# Fitting a helical minibinder to CheW

A tryptophan sat on a strand in the middle of this site, flanked by a loop rich in methionine and proline and by the end of a helix. The target was the chemotaxis protein CheW from Hyellaceae, and the binder was a 65-residue protein with three helices. Every structure and binding effect described here was computed, not measured.

Target sequence: MASNLSIKSGETALFYGNAKPAPPDQPSSDSTLAQQQQFLRLNISPETVALLPIKEISEVLNISTEQITPMPYMSPWIMGTHNWQGNILWLIDLGYLIGLQPLGQQVSASSYTAAILQFRFPNSNQAVGVVVNQVGNIERLNINSIQPPSLSPDNKELAKLLQGYWLKSEQELLAVLKPDALVQAISQPKN

Starting binder: NIILWQFKLLVNWLQHDEIRSQFEKVIDKIEAVYDRDDLGEEDYAEIREYERQLYKLFNELAALR

Co-folded model of the target and the binder:
């Protein structure tokens, strides 16, 4: 059902006939076709919710604290490693990466929730676990309705990762993460 | 090569110059093998030995905590 959103009446073929996505910075472009994409809600903290395209997430794991090997001399948002299917899985504290408090200081937990991200390197079978407070529901939204980010953001680290914001309702404005920016932030040393 | 890219990420995150250099030297050797013409079984065996060296360095690093 969710992957097969049916637009039965009033459907236009404007984007279908062209088969090309609109440029990202085309502000006059309006989607008369269902440019719907599925996003996963990431509760980075109790107060901070972000969206990431679900196609970037291969799996969600619950990893016990004992299964995490801390690594010395690493960027501070590296929580450590987990042995996943016989391979190294790096665990990233997403909240800490964007300037929030470390997740372990916010909650006392015997386990953590990680969304497994695939990196988009040329030979990319790379996976990294993005650790969050909680993984929420799947949201379906029109990518052309994503509002551009603020020119004067309060959180400059989060702003670097934003595609924009999505107004789901009068009371709910959700940050939409840009997968390429997240991968770049994870791949770069902090200093 | 998935193993190579995992260790390139580690190198980006390391905050210790000497330890980072140890990983970089082995990564450079792997990349040099991939630059050869017409790779054969002996070349892939050499890559696997360098990968073993990377895992050895990784375990030594993990033990320092």
């Amino acid at each position: 059902m969710a992957s097969n959103l049916s637009i039965k009446s009033g459907e236009t073929a404007l984007f279908y006939g062209n088969a090309k996505p609109a440029p990202p910075d085309q502000p006059s472009s309006d989607s008369t076709l269902a440019q719907q994409q599925q996003f996963l809600r990431l509760n980075i903290s109790p107060e901070t919710v972000a969206l990431l395209p679900i196609k970037e997430i291969s799996e969600v794991l619950n990893i016990s604290t004992e299964q995490i090997t801390p690594m010395p001399y690493m960027s501070p948002w590296i929580m450590g490693t987990h042995n996943w299917q016989g391979n190294i899985l790096w665990l990233i504290d997403l909240g800490y990466l964007i300037g929030l408090q470390p997740l372990g200081q916010q909650v006392s937990a015997s386990s953590y929730t990680a969304a497994i991200l695939q990196f988009r390197f040329p030979n990319s079978n790379q996976a990294v676990g993005v650790v969050v407070n909680q993984v929420g529901n799947i949201e379906r939204l029109n990518i052309n309705s994503i509002q551009p980010p603020s020119l004067s953001p309060d959180n400059k680290e989060l702003a670097k990762l934003l595609q924009g914001y999505w107004l789901k309702s009068e009371q709910e404005l959700l940050a939409v993460l840009k997968p390429d920016a997240l991968v770049q932030a994870i791949s770069q040393p902090k200093n | 090569n998935i193993i190579l890219w995992q260790f390139k990420l580690l190198v980006n995150w390391l905050q210790h110059d000497e330890i980072r250099s140890q990983f970089e030297k082995v990564i450079d050797k792997i990349e040099a093998v991939y630059d050869r013409d017409d790779l054969g079984e002996e070349d892939y065996a050499e890559i696997r030995e360098y990968e073993r060296q990377l895992y050895k360095l990784f375990n030594e690093l993990a033990a320092l905590r």

The binder's first helix initially lay against target Ile88, Trp90 and Ser187. The loop after it met target Tyr73 and Met74, and its third helix covered target Met71 and Pro72. Each new design was made from, and compared with, the best one so far, which I call the working design.

## The first helix and its following loop

Design 1 placed the loop mutation Q15Y in the binder, and predicted binding strengthened. Like the glutamine, Tyr15 made a backbone hydrogen bond with target Tyr73 and rested on Met74. It added packing against target Tyr73 and Lys190 and a hydrogen bond to Ser75, although binder Trp13 lost its backbone bond to that serine. The broad ring probably helped by bridging two target loops. Q15Y was carried forward.

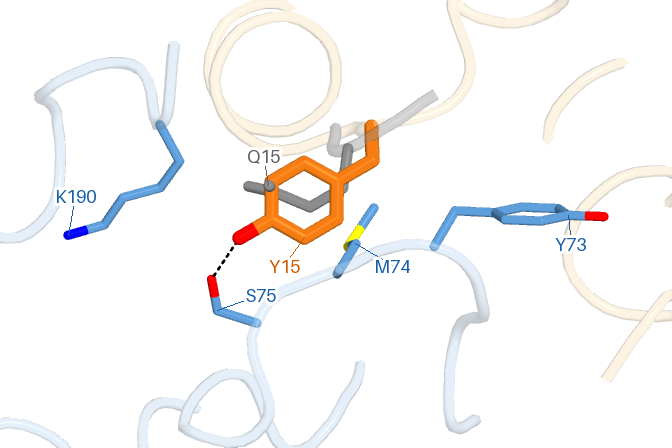
Q15Y, with the old side chain in gray, the new one in orange, and target Tyr73, Met74, Ser75 and Lys190 in blue. Each close-up shows one of several predicted models, with close polar atoms joined by dashes; the text goes by what most predictions agree on, which may be fewer bonds.

In design 2, I2R, W5F, W13R and F58L together appeared to improve computed binding. Binder Trp13 had nestled among target Met74, Trp77, Ile78, Trp90 and Ile92 and bonded to the backbone of Ile186. Arg13 gave up some of that packing but hydrogen-bonded to the target backbone at Ser75, Ala185, Ile186 and Gln188. The last three lay where a helix ended, and the free carbonyls at such an end generally suit arginine.

Binder Arg2 still touched target Asn125, while Phe5 kept target Gln126 and traded Ala127 and Val128 for Val183 and Ser187. Binder Leu58 kept target Met71 and Ile88 but lost Thr81 and Trp90. No mutation could be credited alone, and all four entered the working design.

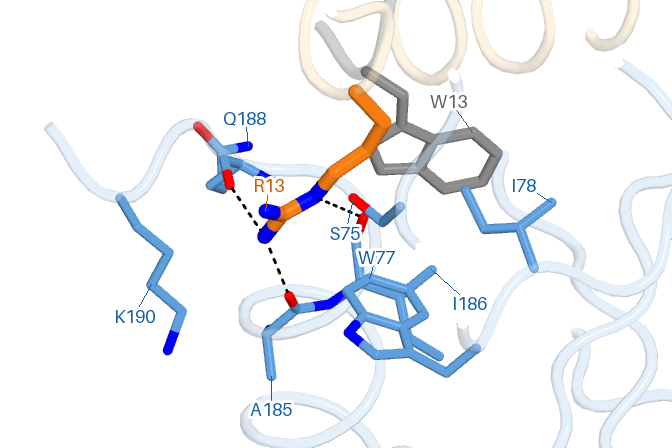
W13R among target Ser75, Trp77, Ile78, Ala185, Ile186 and Gln188.

Design 3 combined I3N, L10Y and I19M, and its predicted affinity fell far below the working design's. Binder Asn3 lost the isoleucine's contact with target Asn87, and binder Met19 lost the one with target Tyr73. Binder Tyr10 stayed on target Trp90 but exchanged Met74 for Ile78. The lost packing or a hydroxyl in a greasy spot could have been responsible, and the set was dropped.

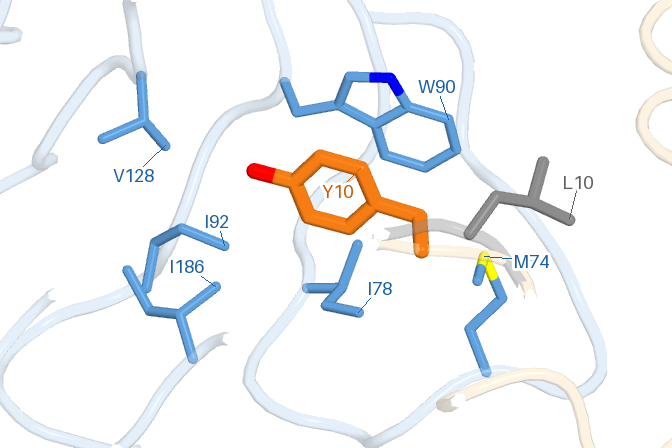
L10Y with target Met74, Ile78, Trp90, Ile92, Val128 and Ile186.

## The second and third helices

The third-helix mutation Y55Q, design 4, greatly weakened modelled binding. Binder Tyr55 had packed against target Ile88 and hydrogen-bonded to its backbone, whereas glutamine only grazed it. The binder shifted, and its Phe5 lost target Gln126 and Val183. The tyrosine's reach and flat surface seemed to help position the whole binder, and it stayed.

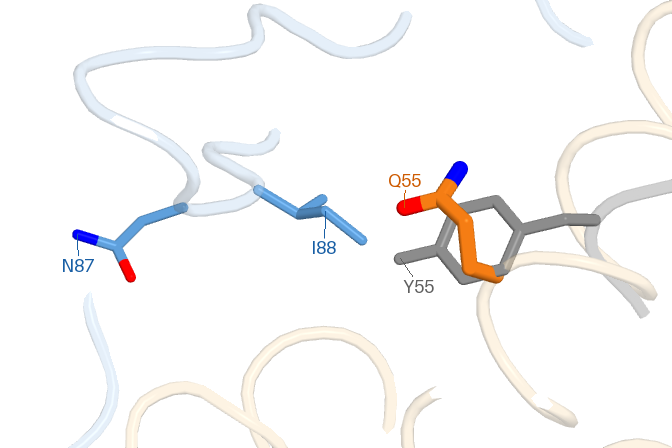
Y55Q beside target Asn87 and Ile88.

K25T, design 5, appeared to impair predicted binding and was discarded. Neither side chain made a lasting target contact from this spot on the second helix, so the contacts did not explain the result. Threonine's poorer fit to helices was one possible cause.

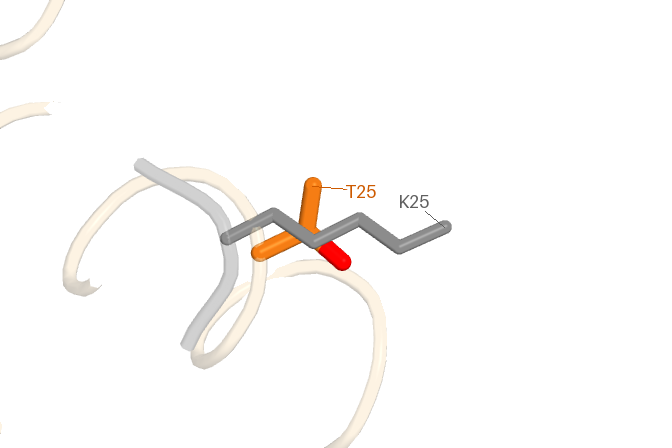
K25T, with no target residue near enough to be drawn.

With L61F, design 6, expected affinity was sharply diminished. Binder Phe61 kept the leucine's contacts with target Met71 and Pro72 and even added Met74. On the first helix, however, Arg2 and Ile3 lost target Asn125 and Asn87, and binder Gln6 lost its bond to the backbone of target Trp90. The bulkier ring may have gained local contact by unsettling the fit elsewhere. Leu61 was retained.

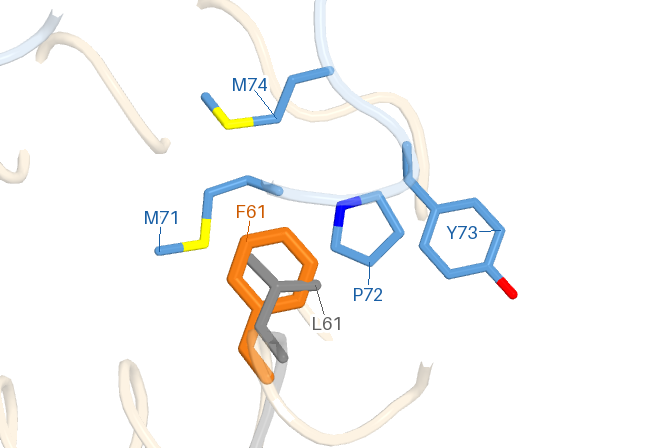
L61F against target Met71, Pro72, Tyr73 and Met74.

## The surface around target Trp90

Design 7 put L9H, N12W, R13Q and L58W into the binder's helices, which severely weakened predicted binding. No reliable placement emerged, so only the old contacts offered clues. The two leucines had covered hydrophobic target residues, including Met71, Ile88, Trp90 and Ile186, while binder Asn12 and Arg13 had bonded to the backbone at the target's helix end. Disturbing both kinds of contact was probably too much, and none of the four was kept.

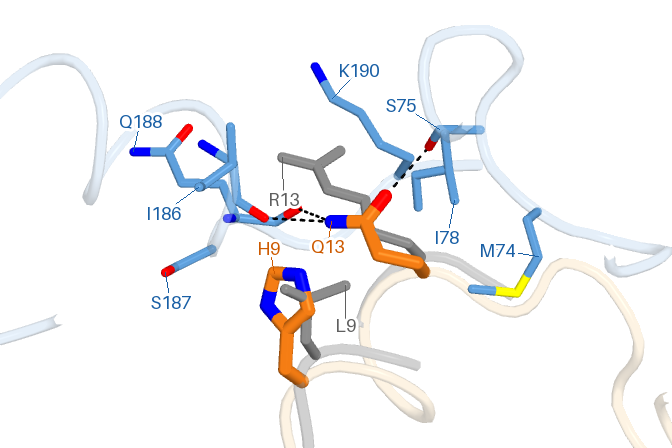
R13Q and L9H with target Met74, Ser75, Ile78, Ile186, Ser187 and Gln188.

In design 8, N1D, L10G and V11A appeared to improve modelled binding. Binder Asp1 brushed target Asn123 and Ser124 instead of Asn125, and binder position 11 had no steady contact either way. Binder Gly10 hardly reached target Met74 and Trp90, against which the leucine had packed. Meanwhile binder Leu58 gained contact with target Trp90, and binder Gln6 with target Leu89. Removing bulk may have let these neighbours settle closer, though the glycine was never tested alone. All three mutations joined the working design.

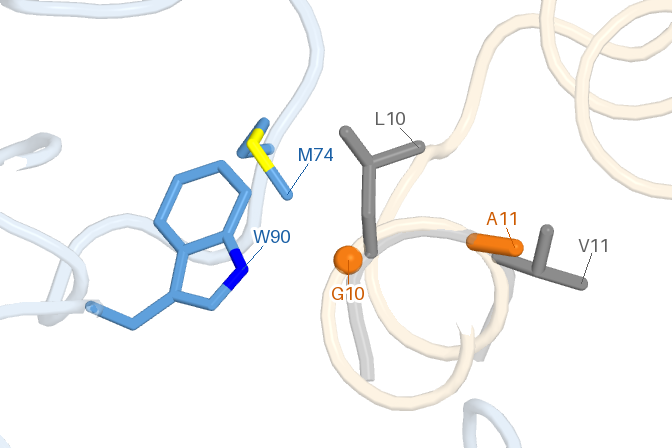
L10G and V11A near target Met74 and Trp90.

## The two flanks of the site

For design 9, with N12Q, R20L, L61M and R65Y, computed affinity dropped steeply. Binder Asn12 and Arg65 had bonded to the target backbone at Ser187 and Pro70, and binder Leu61 had lain on target Met71 and Pro72. The binder now docked differently: its Met61 and Tyr65 had no stable partners, its Gln12 skimmed target Asn125, and its Leu20 met target Thr69. Losing anchors on both flanks plausibly let it move. The set was rejected.

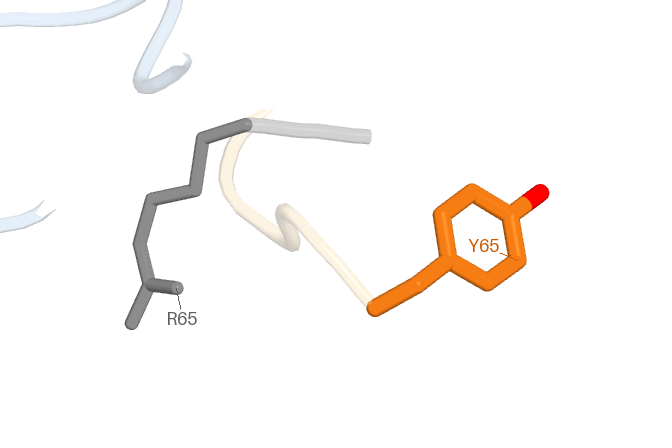
R65Y, with the old binder overlaid on the new pose and no target residue close enough to draw.

The first-helix mutation F5T, design 10, drastically weakened predicted binding. Binder Phe5 had spanned target Gln126, Val183 and Ser187, and with threonine there the binder could not be placed with confidence. Both tryptophan and phenylalanine had supported a defined interface, suggesting that this position needed a large side chain. Phe5 stayed.

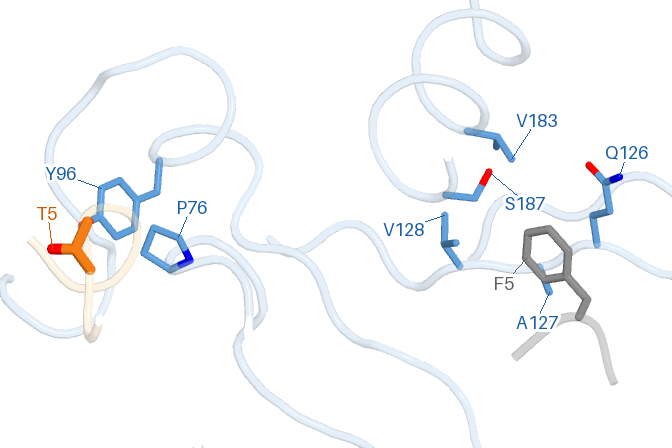
F5T overlaid on the earlier pose, with target Gln126, Ala127, Val128, Val183 and Ser187.

F7L, R20M, L61F and A62G, design 11, appeared to impair computed binding badly. In a different docking arrangement, binder Leu7 lost the phenylalanine's contact with target Ile88, and binder positions 61 and 62 left target Met71 for glancing contacts elsewhere. Binder Met20, at a previously unengaged position, took up target Met71, Thr81 and Ile88. L61F had already fared poorly alone, but the new hydrophobic residue at position 20 may also have offered a competing face. Nothing was carried forward.

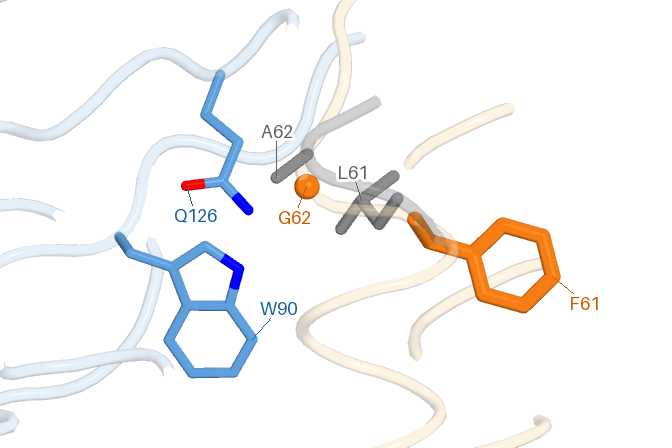
A62G and L61F near target Trp90 and Gln126, with the old binder overlaid on the new pose.

## Around target Tyr73 and Ser75

Design 12 carried R2S, R13W and Y15Q, and predicted affinity was greatly diminished. It gave no trustworthy pose. In the working design, binder Arg2 had hydrogen-bonded to target Gln85, binder Arg13 to the target's helix end, and binder Tyr15 had linked target Ser75 and Lys190. Restoring the starting residues at 13 and 15 may have undone earlier gains, though R2S could have contributed. The working design stood.

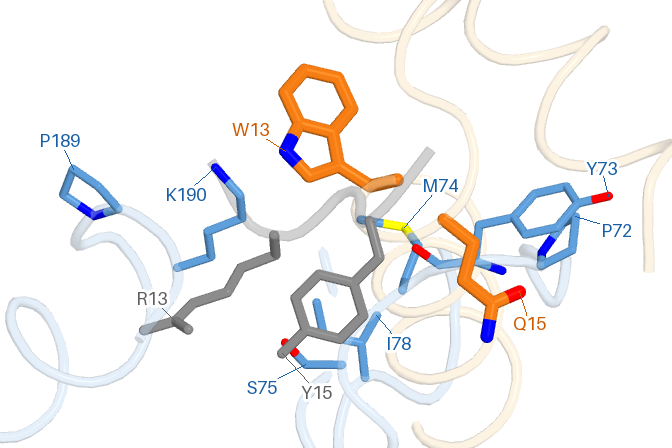
R13W and Y15Q overlaid on the earlier pose, with target Tyr73, Met74, Ser75, Ile78 and Lys190.

Design 13 joined R2S, R13W and Y15Q with the loop mutation H16Q, and modelled binding weakened, though less severely. Binder Trp13 returned to its hydrophobic neighbours and bonded to target Ser75 and Ile186, but lacked the arginine's bonds to target Ala185 and Gln188. Binder Ser2 lost target Gln85, and binder Gln15 lost target Lys190. Extra packing apparently did not make up for these losses, and the set was dropped. Binder Gln16 touched target Tyr73 just as histidine had, so the contacts did not explain the difference from design 12.

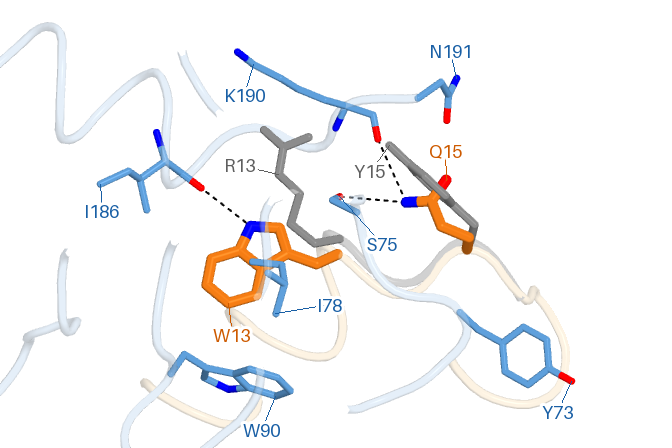
R13W and Y15Q with target Tyr73, Ser75, Ile78, Trp90, Ile186 and Lys190.

In design 14, F5Q, G10D and Y15L appeared to impair expected binding heavily, leaving no dependable placement. Two aromatic rings that had packed against the target were removed, and a charge was introduced where glycine had faced target Met74 and Trp90. Any of these could have hurt, and none was kept.

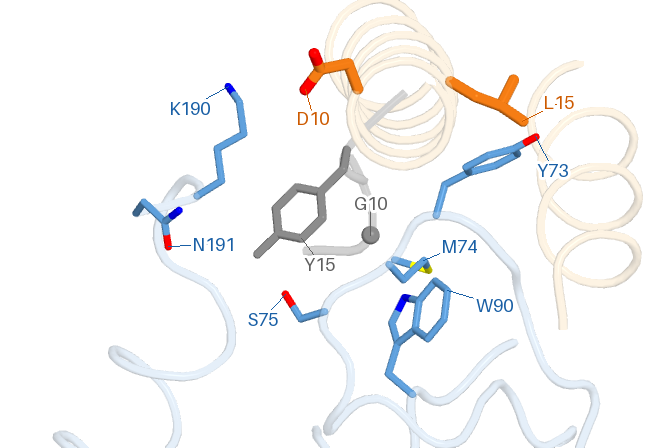
Y15L and G10D overlaid on the earlier pose, with target Tyr73, Met74, Ser75, Trp90 and Lys190.

## The target's helix end and Met71 patch

With R13Y, R20I and A62V, design 15, predicted affinity ended far below the working design's. The binder moved to another surface, where its Tyr13 had no steady contact to replace the arginine's hydrogen bonds. Binder Val62 lay on target Ile57 and Ser58 instead of Met71, and binder Ile20 made only faint contacts. All three designs with a hydrophobic residue at position 20 had docked differently, although always with other mutations present. This one was discarded too.

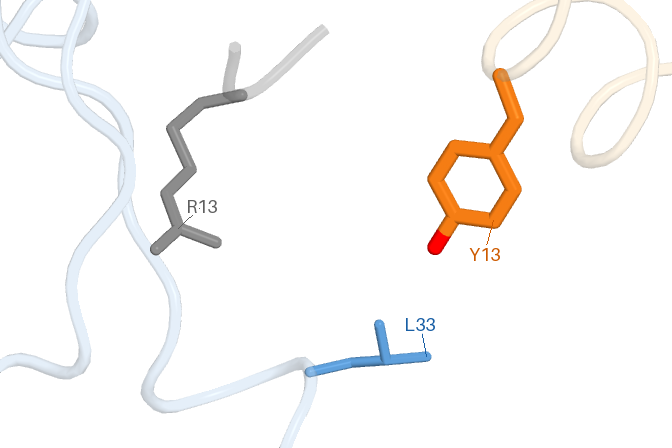
R13Y near target Leu33, with the old binder overlaid on the new pose.

The third-helix mutation L58K, design 16, greatly weakened computed binding. Binder Leu58 had sat among target Met71, Ile88 and Trp90, and the lysine variant had no convincing pose. This patch had accommodated both phenylalanine and leucine, so the cost of burying a charge was the likely problem. Leu58 stayed.

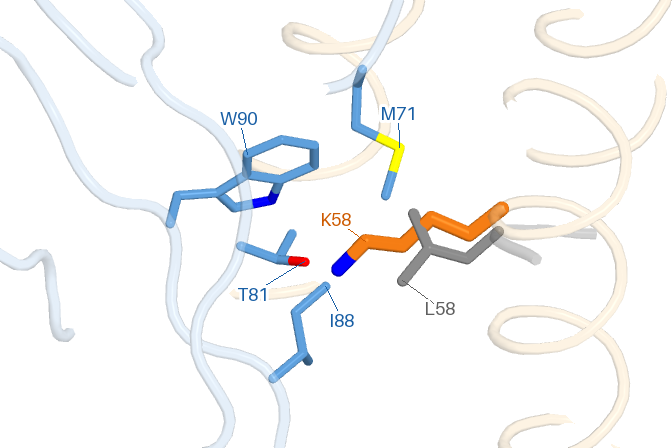
L58K overlaid on the earlier pose, with target Met71, Thr81, Ile88 and Trp90.

## The whole interface

Design 8 was the best overall, with a confidently modelled interface and far better predicted binding than the start. It carried N1D, I2R, W5F, L10G, V11A, W13R, Q15Y and F58L.

Final binder: DRILFQFKLGANRLYHDEIRSQFEKVIDKIEAVYDRDDLGEEDYAEIREYERQLYKLLNELAALR

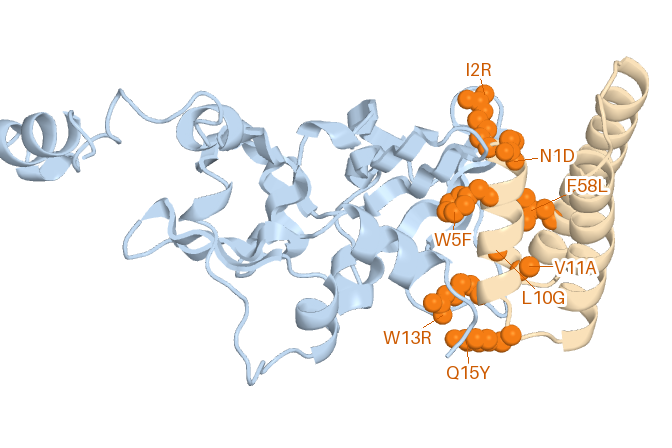
The final complex, with the target in pale blue, the binder in pale orange and the side chains that differ from the start as orange spheres.

The predictions favored a binder that combined well-sized hydrophobic side chains with hydrogen bonds to the target's backbone. Single mutations gave the clearest evidence. They supported an aromatic ring at binder position 5 against target Gln126 and Val183, tyrosine at 15 between target Ser75 and Lys190, and tyrosine at 55 on target Ile88. They also supported leucines at binder positions 58 and 61 around target Met71.

Grouped mutations pointed, less certainly, to binder Arg13 and Asn12 at the target's helix end, binder Arg65 on the backbone of target Pro70, and a small uncharged residue at binder position 10. Binder Gln6 bonded to the backbone of target Trp90 and Ala127 but was never varied. In the binder, the predictions disfavored smaller polar replacements at 5 and 55, lysine at 58, phenylalanine at 61, threonine at 25 and, tentatively, hydrophobic residues at 20.